Designing a nanobody against a bacterial phage tail protein

Target, the phage tail protein: MEAREREWRDAAVTAVLWLRERHRDEQDLQRSTTLTQDQFTELLTYLQQLRDWPQSEAFPAIEQRPVAPPWIAEQTQ

Starting nanobody, numbered sequentially along the chain: QVQLQESGGGLVQPGGSLRLSCAASGLTFKYSVLGWFRQAPGKEREFVAMIYGGSGSTDYADSVKGRFTISRDNGKNTVYLQMDSLKPEDTAVYYCAARSFSLDSPVSGLSGWSWGQGTQVTVSS

All structures and changes in binding described here are computed predictions, not laboratory measurements.

Round 1. What happens with S to A at position 32 in CDR1, plus S to G at positions 55 and 57 in CDR2? Result: the variant ranks far worse than its parent, the starting design, and has no reliable pose. Binder S55 and S57 rest against target W18, while S32 makes no steady contact. Glycines may remove that packing and loosen the loop, though the replacements cannot be judged separately.

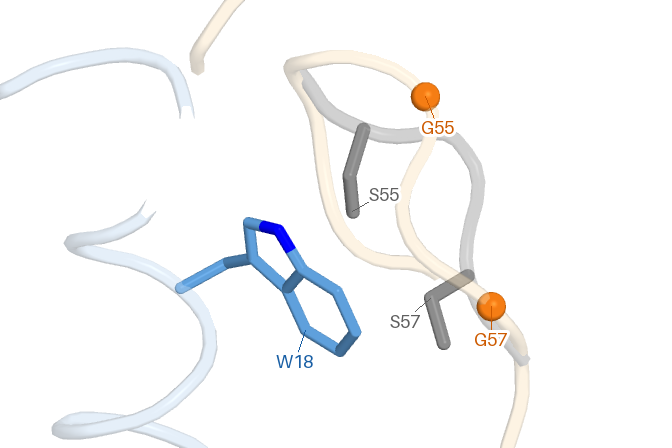
S to G at positions 55 and 57 beside target W18, with old side chains in gray, new ones in orange and target residues in blue. These views use one predicted model apiece and draw its polar contacts as dashes; some don't hold up in repeat predictions, and the text doesn't count them.

Round 2. What does Y to R at position 52 in CDR2 do? Result: it is predicted to destabilize the complex severely. The parent's Y52 lies against target W18, E21 and R22 and hydrogen-bonds to D25. Arginine gives no dependable pose, suggesting that a positive charge cannot stand in for the ring and hydroxyl, even with acidic residues nearby.

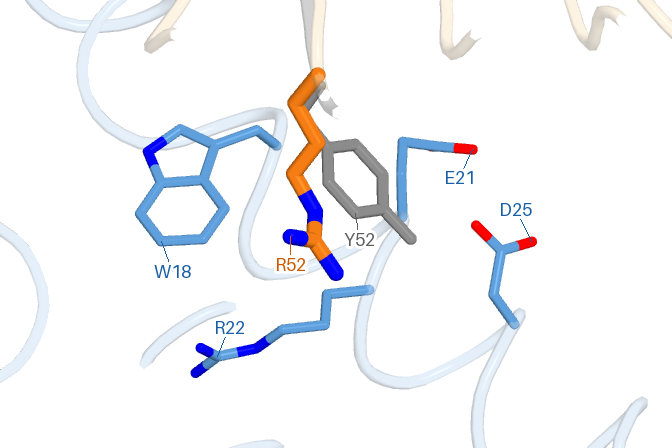
Y to R at position 52, overlaid on the parent's pose, with target W18, E21, R22 and D25.

Round 3. How does S to T at position 55 fare? Result: the ranking is essentially unchanged, and the parent stays. Threonine meets target W18 just as serine does, so its extra methyl group seems to fit without adding anything useful.

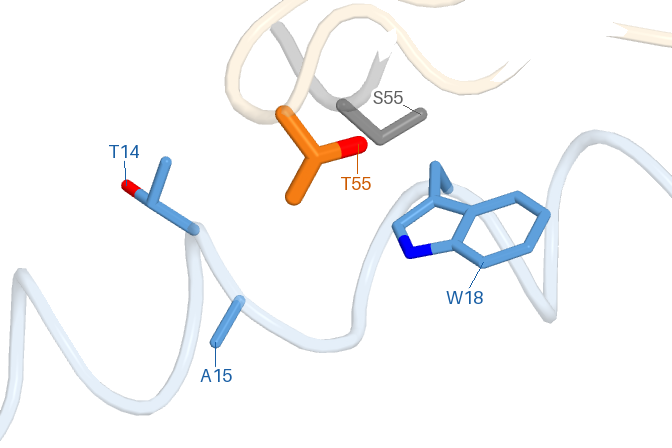
S to T at position 55, with target T14, A15 and W18.

Round 4. And S to D at position 55? Result: this ranks worse. Where serine sits against target W18, aspartate only grazes W18 and T76. A negative charge, which prefers water, is probably a poorer neighbor for the tryptophan ring than a small neutral group.

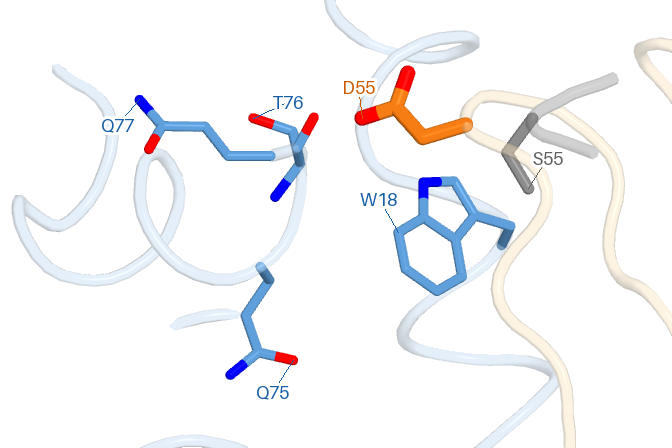
S to D at position 55, with target W18 and Q75 to Q77.

Round 5. What about Y to F at position 52, S to T at 55 and S to P at 57? Result: the trio ranks far below the parent, with no convincing pose. Phenylalanine lacks the hydroxyl that bonds to target D25, and proline may distort the loop beside target W18. Threonine was tolerated alone, so suspicion falls on the other two.

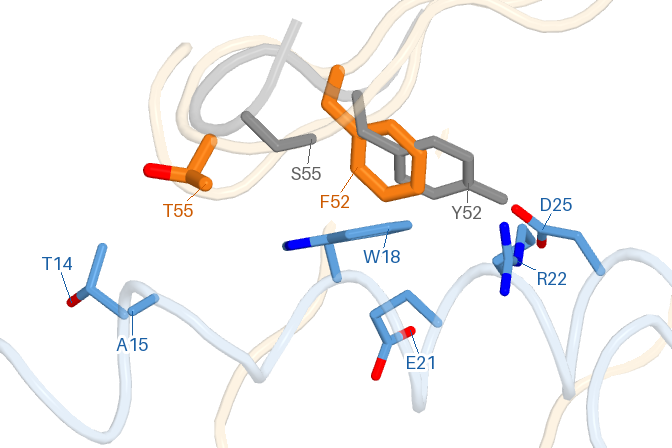
Y to F at position 52 and S to T at 55, with target residues including W18 and D25.

Round 6. How does S to F at position 55 combine with S to V at 105 and P to D at 106, both in CDR3? Result: the combination is predicted to destabilize the complex. Binder position 55 trades target W18 for A15. Positions 105 and 106, previously in only glancing contact, engage more: V105 makes a backbone hydrogen bond to target R20, and D106 forms salt bridges with R20 and R24. But D106 also approaches the negative E21, and that repulsion or the lost W18 contact may outweigh the gains.

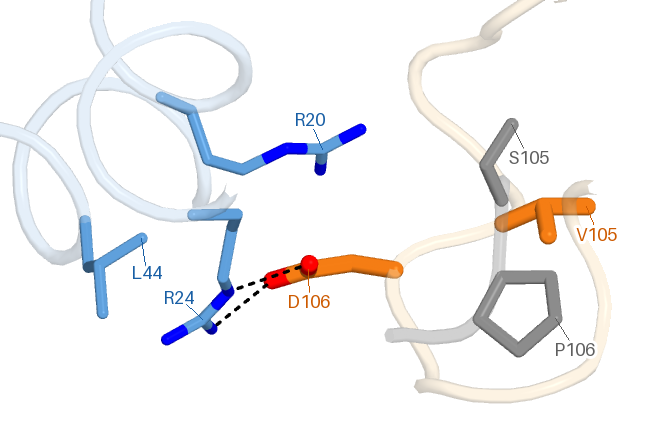
P to D at position 106 and S to V at 105, with target R20, R24 and L44.

Round 7. What does P to V at position 106 do alone? Result: it ranks better, and this variant becomes the parent. Valine only brushes target R24, as proline did, so its own contacts do not explain the gain. Elsewhere, binder Y31 now meets target T14, and the backbone of binder G109 hydrogen-bonds to target D28. Removing proline's backbone constraint may let CDR3 settle differently.

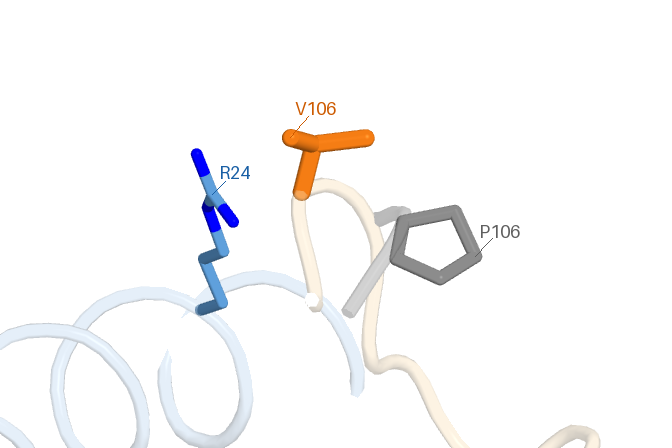
P to V at position 106, with target R24.

Round 8. What follows from S to G at positions 55 and 57, with S to V at 105? Result: a large predicted destabilization, leaving no trustworthy pose. In the parent, the CDR2 serines touch target W18, and the backbone of S105 bonds to target R20 and R24. The glycine pair is shared with round 1, which makes it the likelier cause.

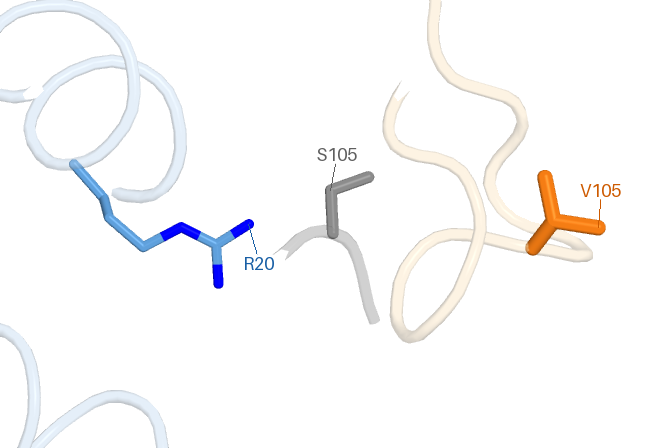
S to V at position 105, overlaid on the parent's pose, with target R20.

Round 9. What is the effect of R to G at position 99 in CDR3? Result: the design ranks far worse and cannot be placed confidently on the target. Binder R99 forms salt bridges with target E21 and D25, one helical turn apart. Glycine removes both and adds flexibility, so this charge pairing looks like an anchor.

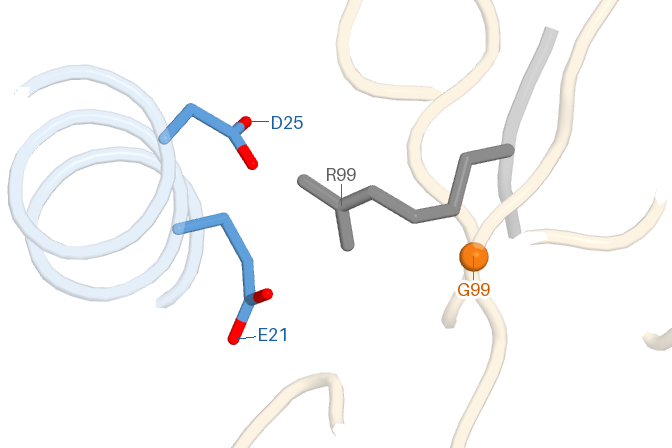
R to G at position 99, with target E21 and D25.

Round 10. How about S to T at position 55, with S to P at 102 and V to Y at 107 in CDR3? Result: together they rank worse. T55 stays on target W18. Unlike the parent's valine, which has no steady contact, Y107 lies along target E21, R24, D25 and D28, hydrogen-bonding to the last three. However, P102 loses serine's backbone bond to target R20 and only skims L17, while binder G109 loses its bond to D28. The new contacts apparently do not repay these losses.

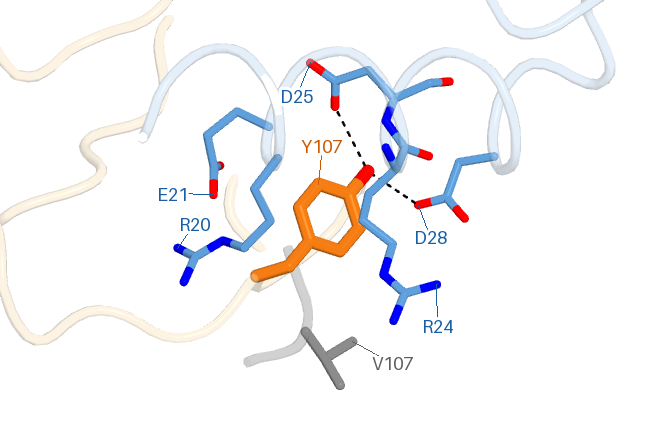
V to Y at position 107, with target R20, E21, R24, D25 and D28.

Round 11. What comes of Y to L at position 31 in CDR1, S to A at 102 and L to I at 103? Result: predicted stability is about level, so the parent is kept. Binder L31 still touches target T14, without tyrosine's hydrogen bond. I103 retains target V13 and R51 but not L47. Both A102 and I103 preserve backbone bonds to target R20, which may explain the tolerance.

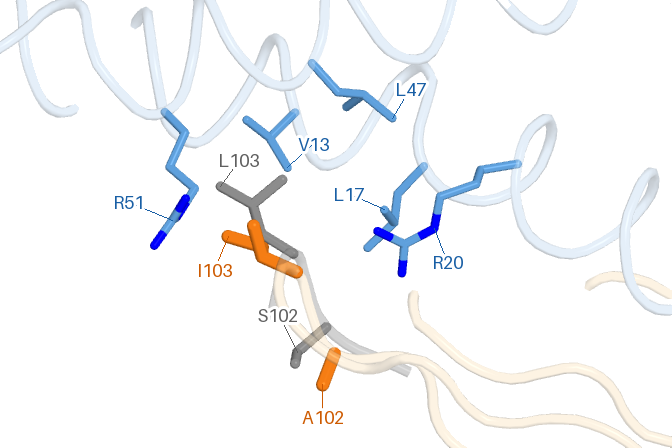
L to I at position 103 and S to A at 102, with target V13, L17, R20, L47 and R51.

Round 12. What happens in CDR3 with S to L at position 100, S to V at 105 and G to S at 112? Result: the variant falls far down the ranking and lacks a reliable pose. Of the three parent residues, only S105 steadily contacts the target, through backbone bonds to R20 and R24. Contacts give no clear explanation, though positions 100 and 112 could matter for the loop's shape.

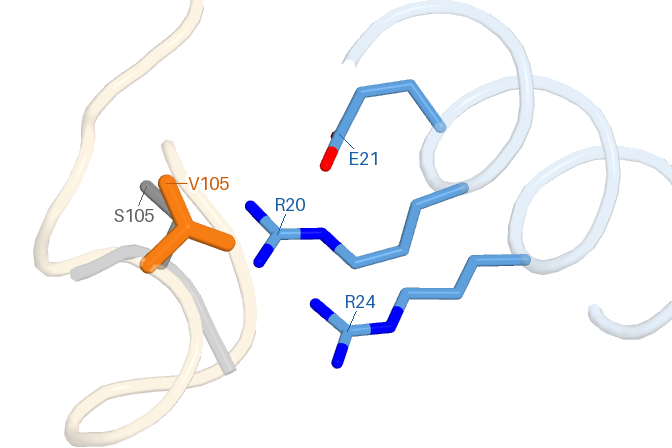
S to V at position 105, with target R20, E21 and R24.

Round 13. And S to W at position 57, S to E at 100 and S to V at 105? Result: this set is predicted to stabilize the complex, and all three carry forward into the new parent. W57 keeps target W18 and also reaches R22, while binder framework residue F37 gains contact with target L29. E100, like serine, has no steady partner, and V105 gives up the backbone bonds and only grazes target R20. Tryptophan's broad ring is a plausible source of the gain, but it is not tested alone.

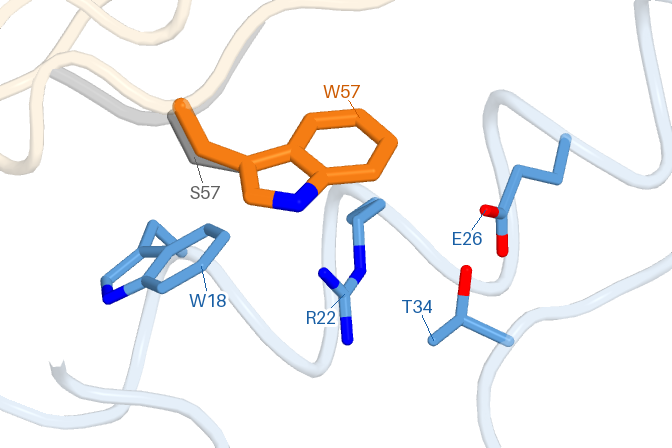
S to W at position 57, with target W18, R22, E26 and T34.

Round 14. How do Y to Q at position 52, F to Y at 101 and L to H at 103 fare? Result: they rank much worse, and no dependable pose emerges. Glutamine removes the ring that lies against target W18, E21 and R22. In CDR3, the parent's F101 covers target L17, W18 and E21, and L103 nestles against V13, L47 and R51. More polar replacements may suit these partly greasy surfaces poorly, but the blame cannot be divided.

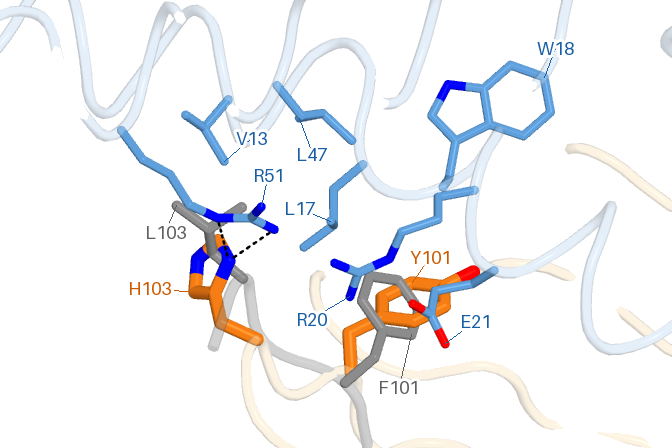
L to H at position 103 and F to Y at 101, with target residues including V13, L17, W18 and L47.

Round 15. What does Y to E at position 52 do? Result: the complex is predicted to be far less stable, with no credible pose. Glutamate loses tyrosine's packing and would bring a negative charge near target E21 and D25. Since arginine also ranks far worse here, the site seems to need tyrosine's shape and hydrogen bonding rather than either charge.

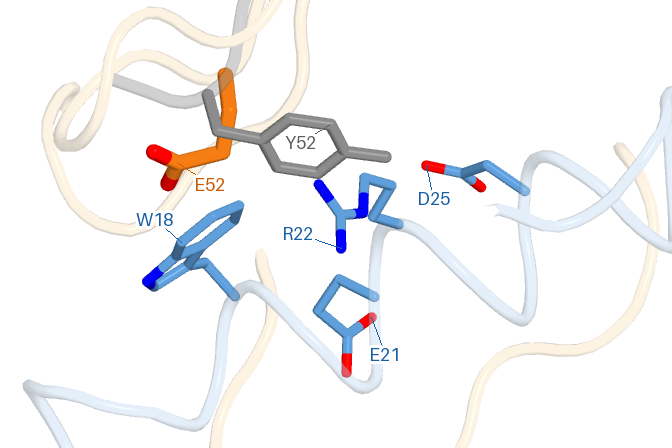
Y to E at position 52, with target W18, E21, R22 and D25.

Round 16. What about S to Y at position 55, F to Y at 101 and S to Q at 102? Result: the variant ranks below the parent. Y55 adds target T76 and Q77 to its W18 contact, Y101 keeps phenylalanine's partners, and Q102 retains the backbone bond to target R20. Elsewhere, binder K30 leaves target T14 and binder M50 leaves target L29, hinting that the bulkier residues shift the fit.

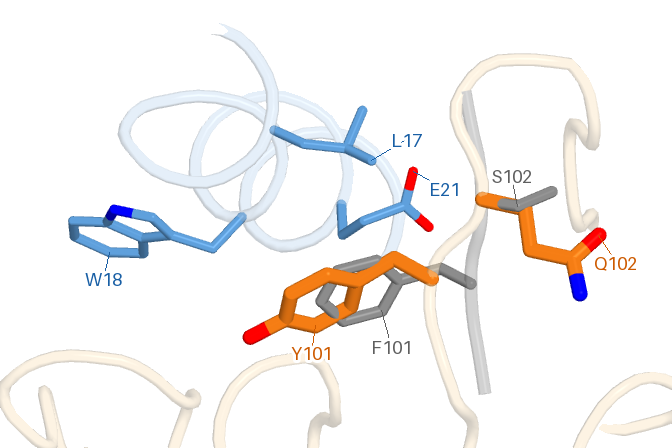
F to Y at position 101 and S to Q at 102, with target L17, W18 and E21.

Round 17. What is the effect of D to R at position 104 in CDR3? Result: it is predicted to destabilize the complex. Aspartate's salt bridge with target R51 disappears, and arginine finds no steady partner. Binder L103 also loses target V13 and its backbone bond to R20, and binder K30 loses target T14. Repulsion from R51 may push this stretch of loop away.

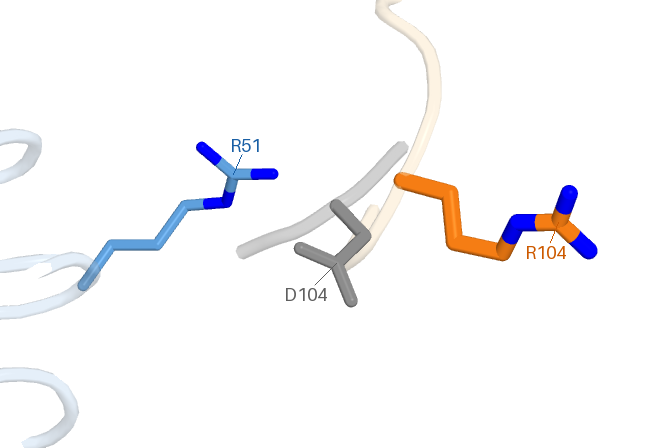
D to R at position 104, with target R51.

Round 18. How does D to W at position 59 in CDR2 fare? Result: it ranks worse. Tryptophan spreads over target D25, E26, L29 and R31, but sacrifices aspartate's salt bridge with R31. Binder D62 takes up that pairing and M50 moves from target L29 to D25, while binder F47 loses R31 and L110 loses L29. The large ring seems to disturb more useful contacts than it supplies.

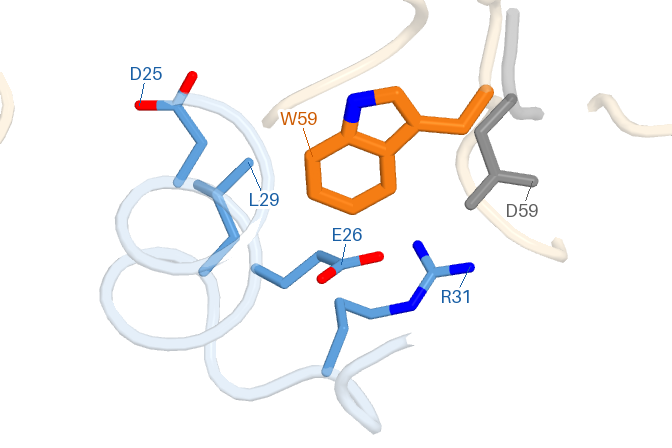
D to W at position 59, with target D25, E26, L29 and R31.

The best design is the parent from round 13, which ranks far better than the start and has a confidently predicted interface. It carries S to W at position 57, S to E at 100, S to V at 105 and P to V at 106.

Its sequence: QVQLQESGGGLVQPGGSLRLSCAASGLTFKYSVLGWFRQAPGKEREFVAMIYGGSGWTDYADSVKGRFTISRDNGKNTVYLQMDSLKPEDTAVYYCAAREFSLDVVVSGLSGWSWGQGTQVTVSS

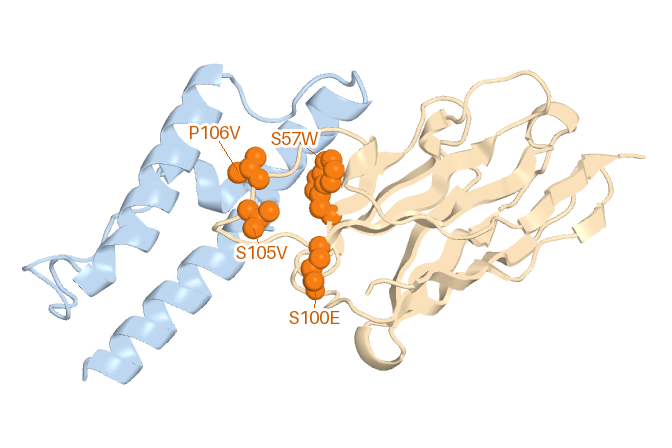
The whole final complex, with the target in pale blue, the binder in pale orange and side chains that differ from the start as orange spheres.

What does this target want from a binder? The predictions favor aromatic packing along the helix bearing target W18: tyrosine at binder position 52, which also bonds to target D25, phenylalanine at 101 and probably tryptophan at 57. They favor matched charges, with binder R99 facing target E21 and D25, binder D104 facing target R51, and binder D59 facing target R31.

The preferred designs also keep a small neutral residue at 55, a branched hydrophobic one at 103, and valine rather than proline at 106. Backbone bonds from binder positions 102 and 103 to target R20, and from G109 to target D28, appear worth preserving, as does hydrophobic packing around target L29. The predictions argue against replacing Y52, removing or reversing the paired charges, putting glycines at both 55 and 57, and adding bulky rings whose new contacts come at the expense of existing ones.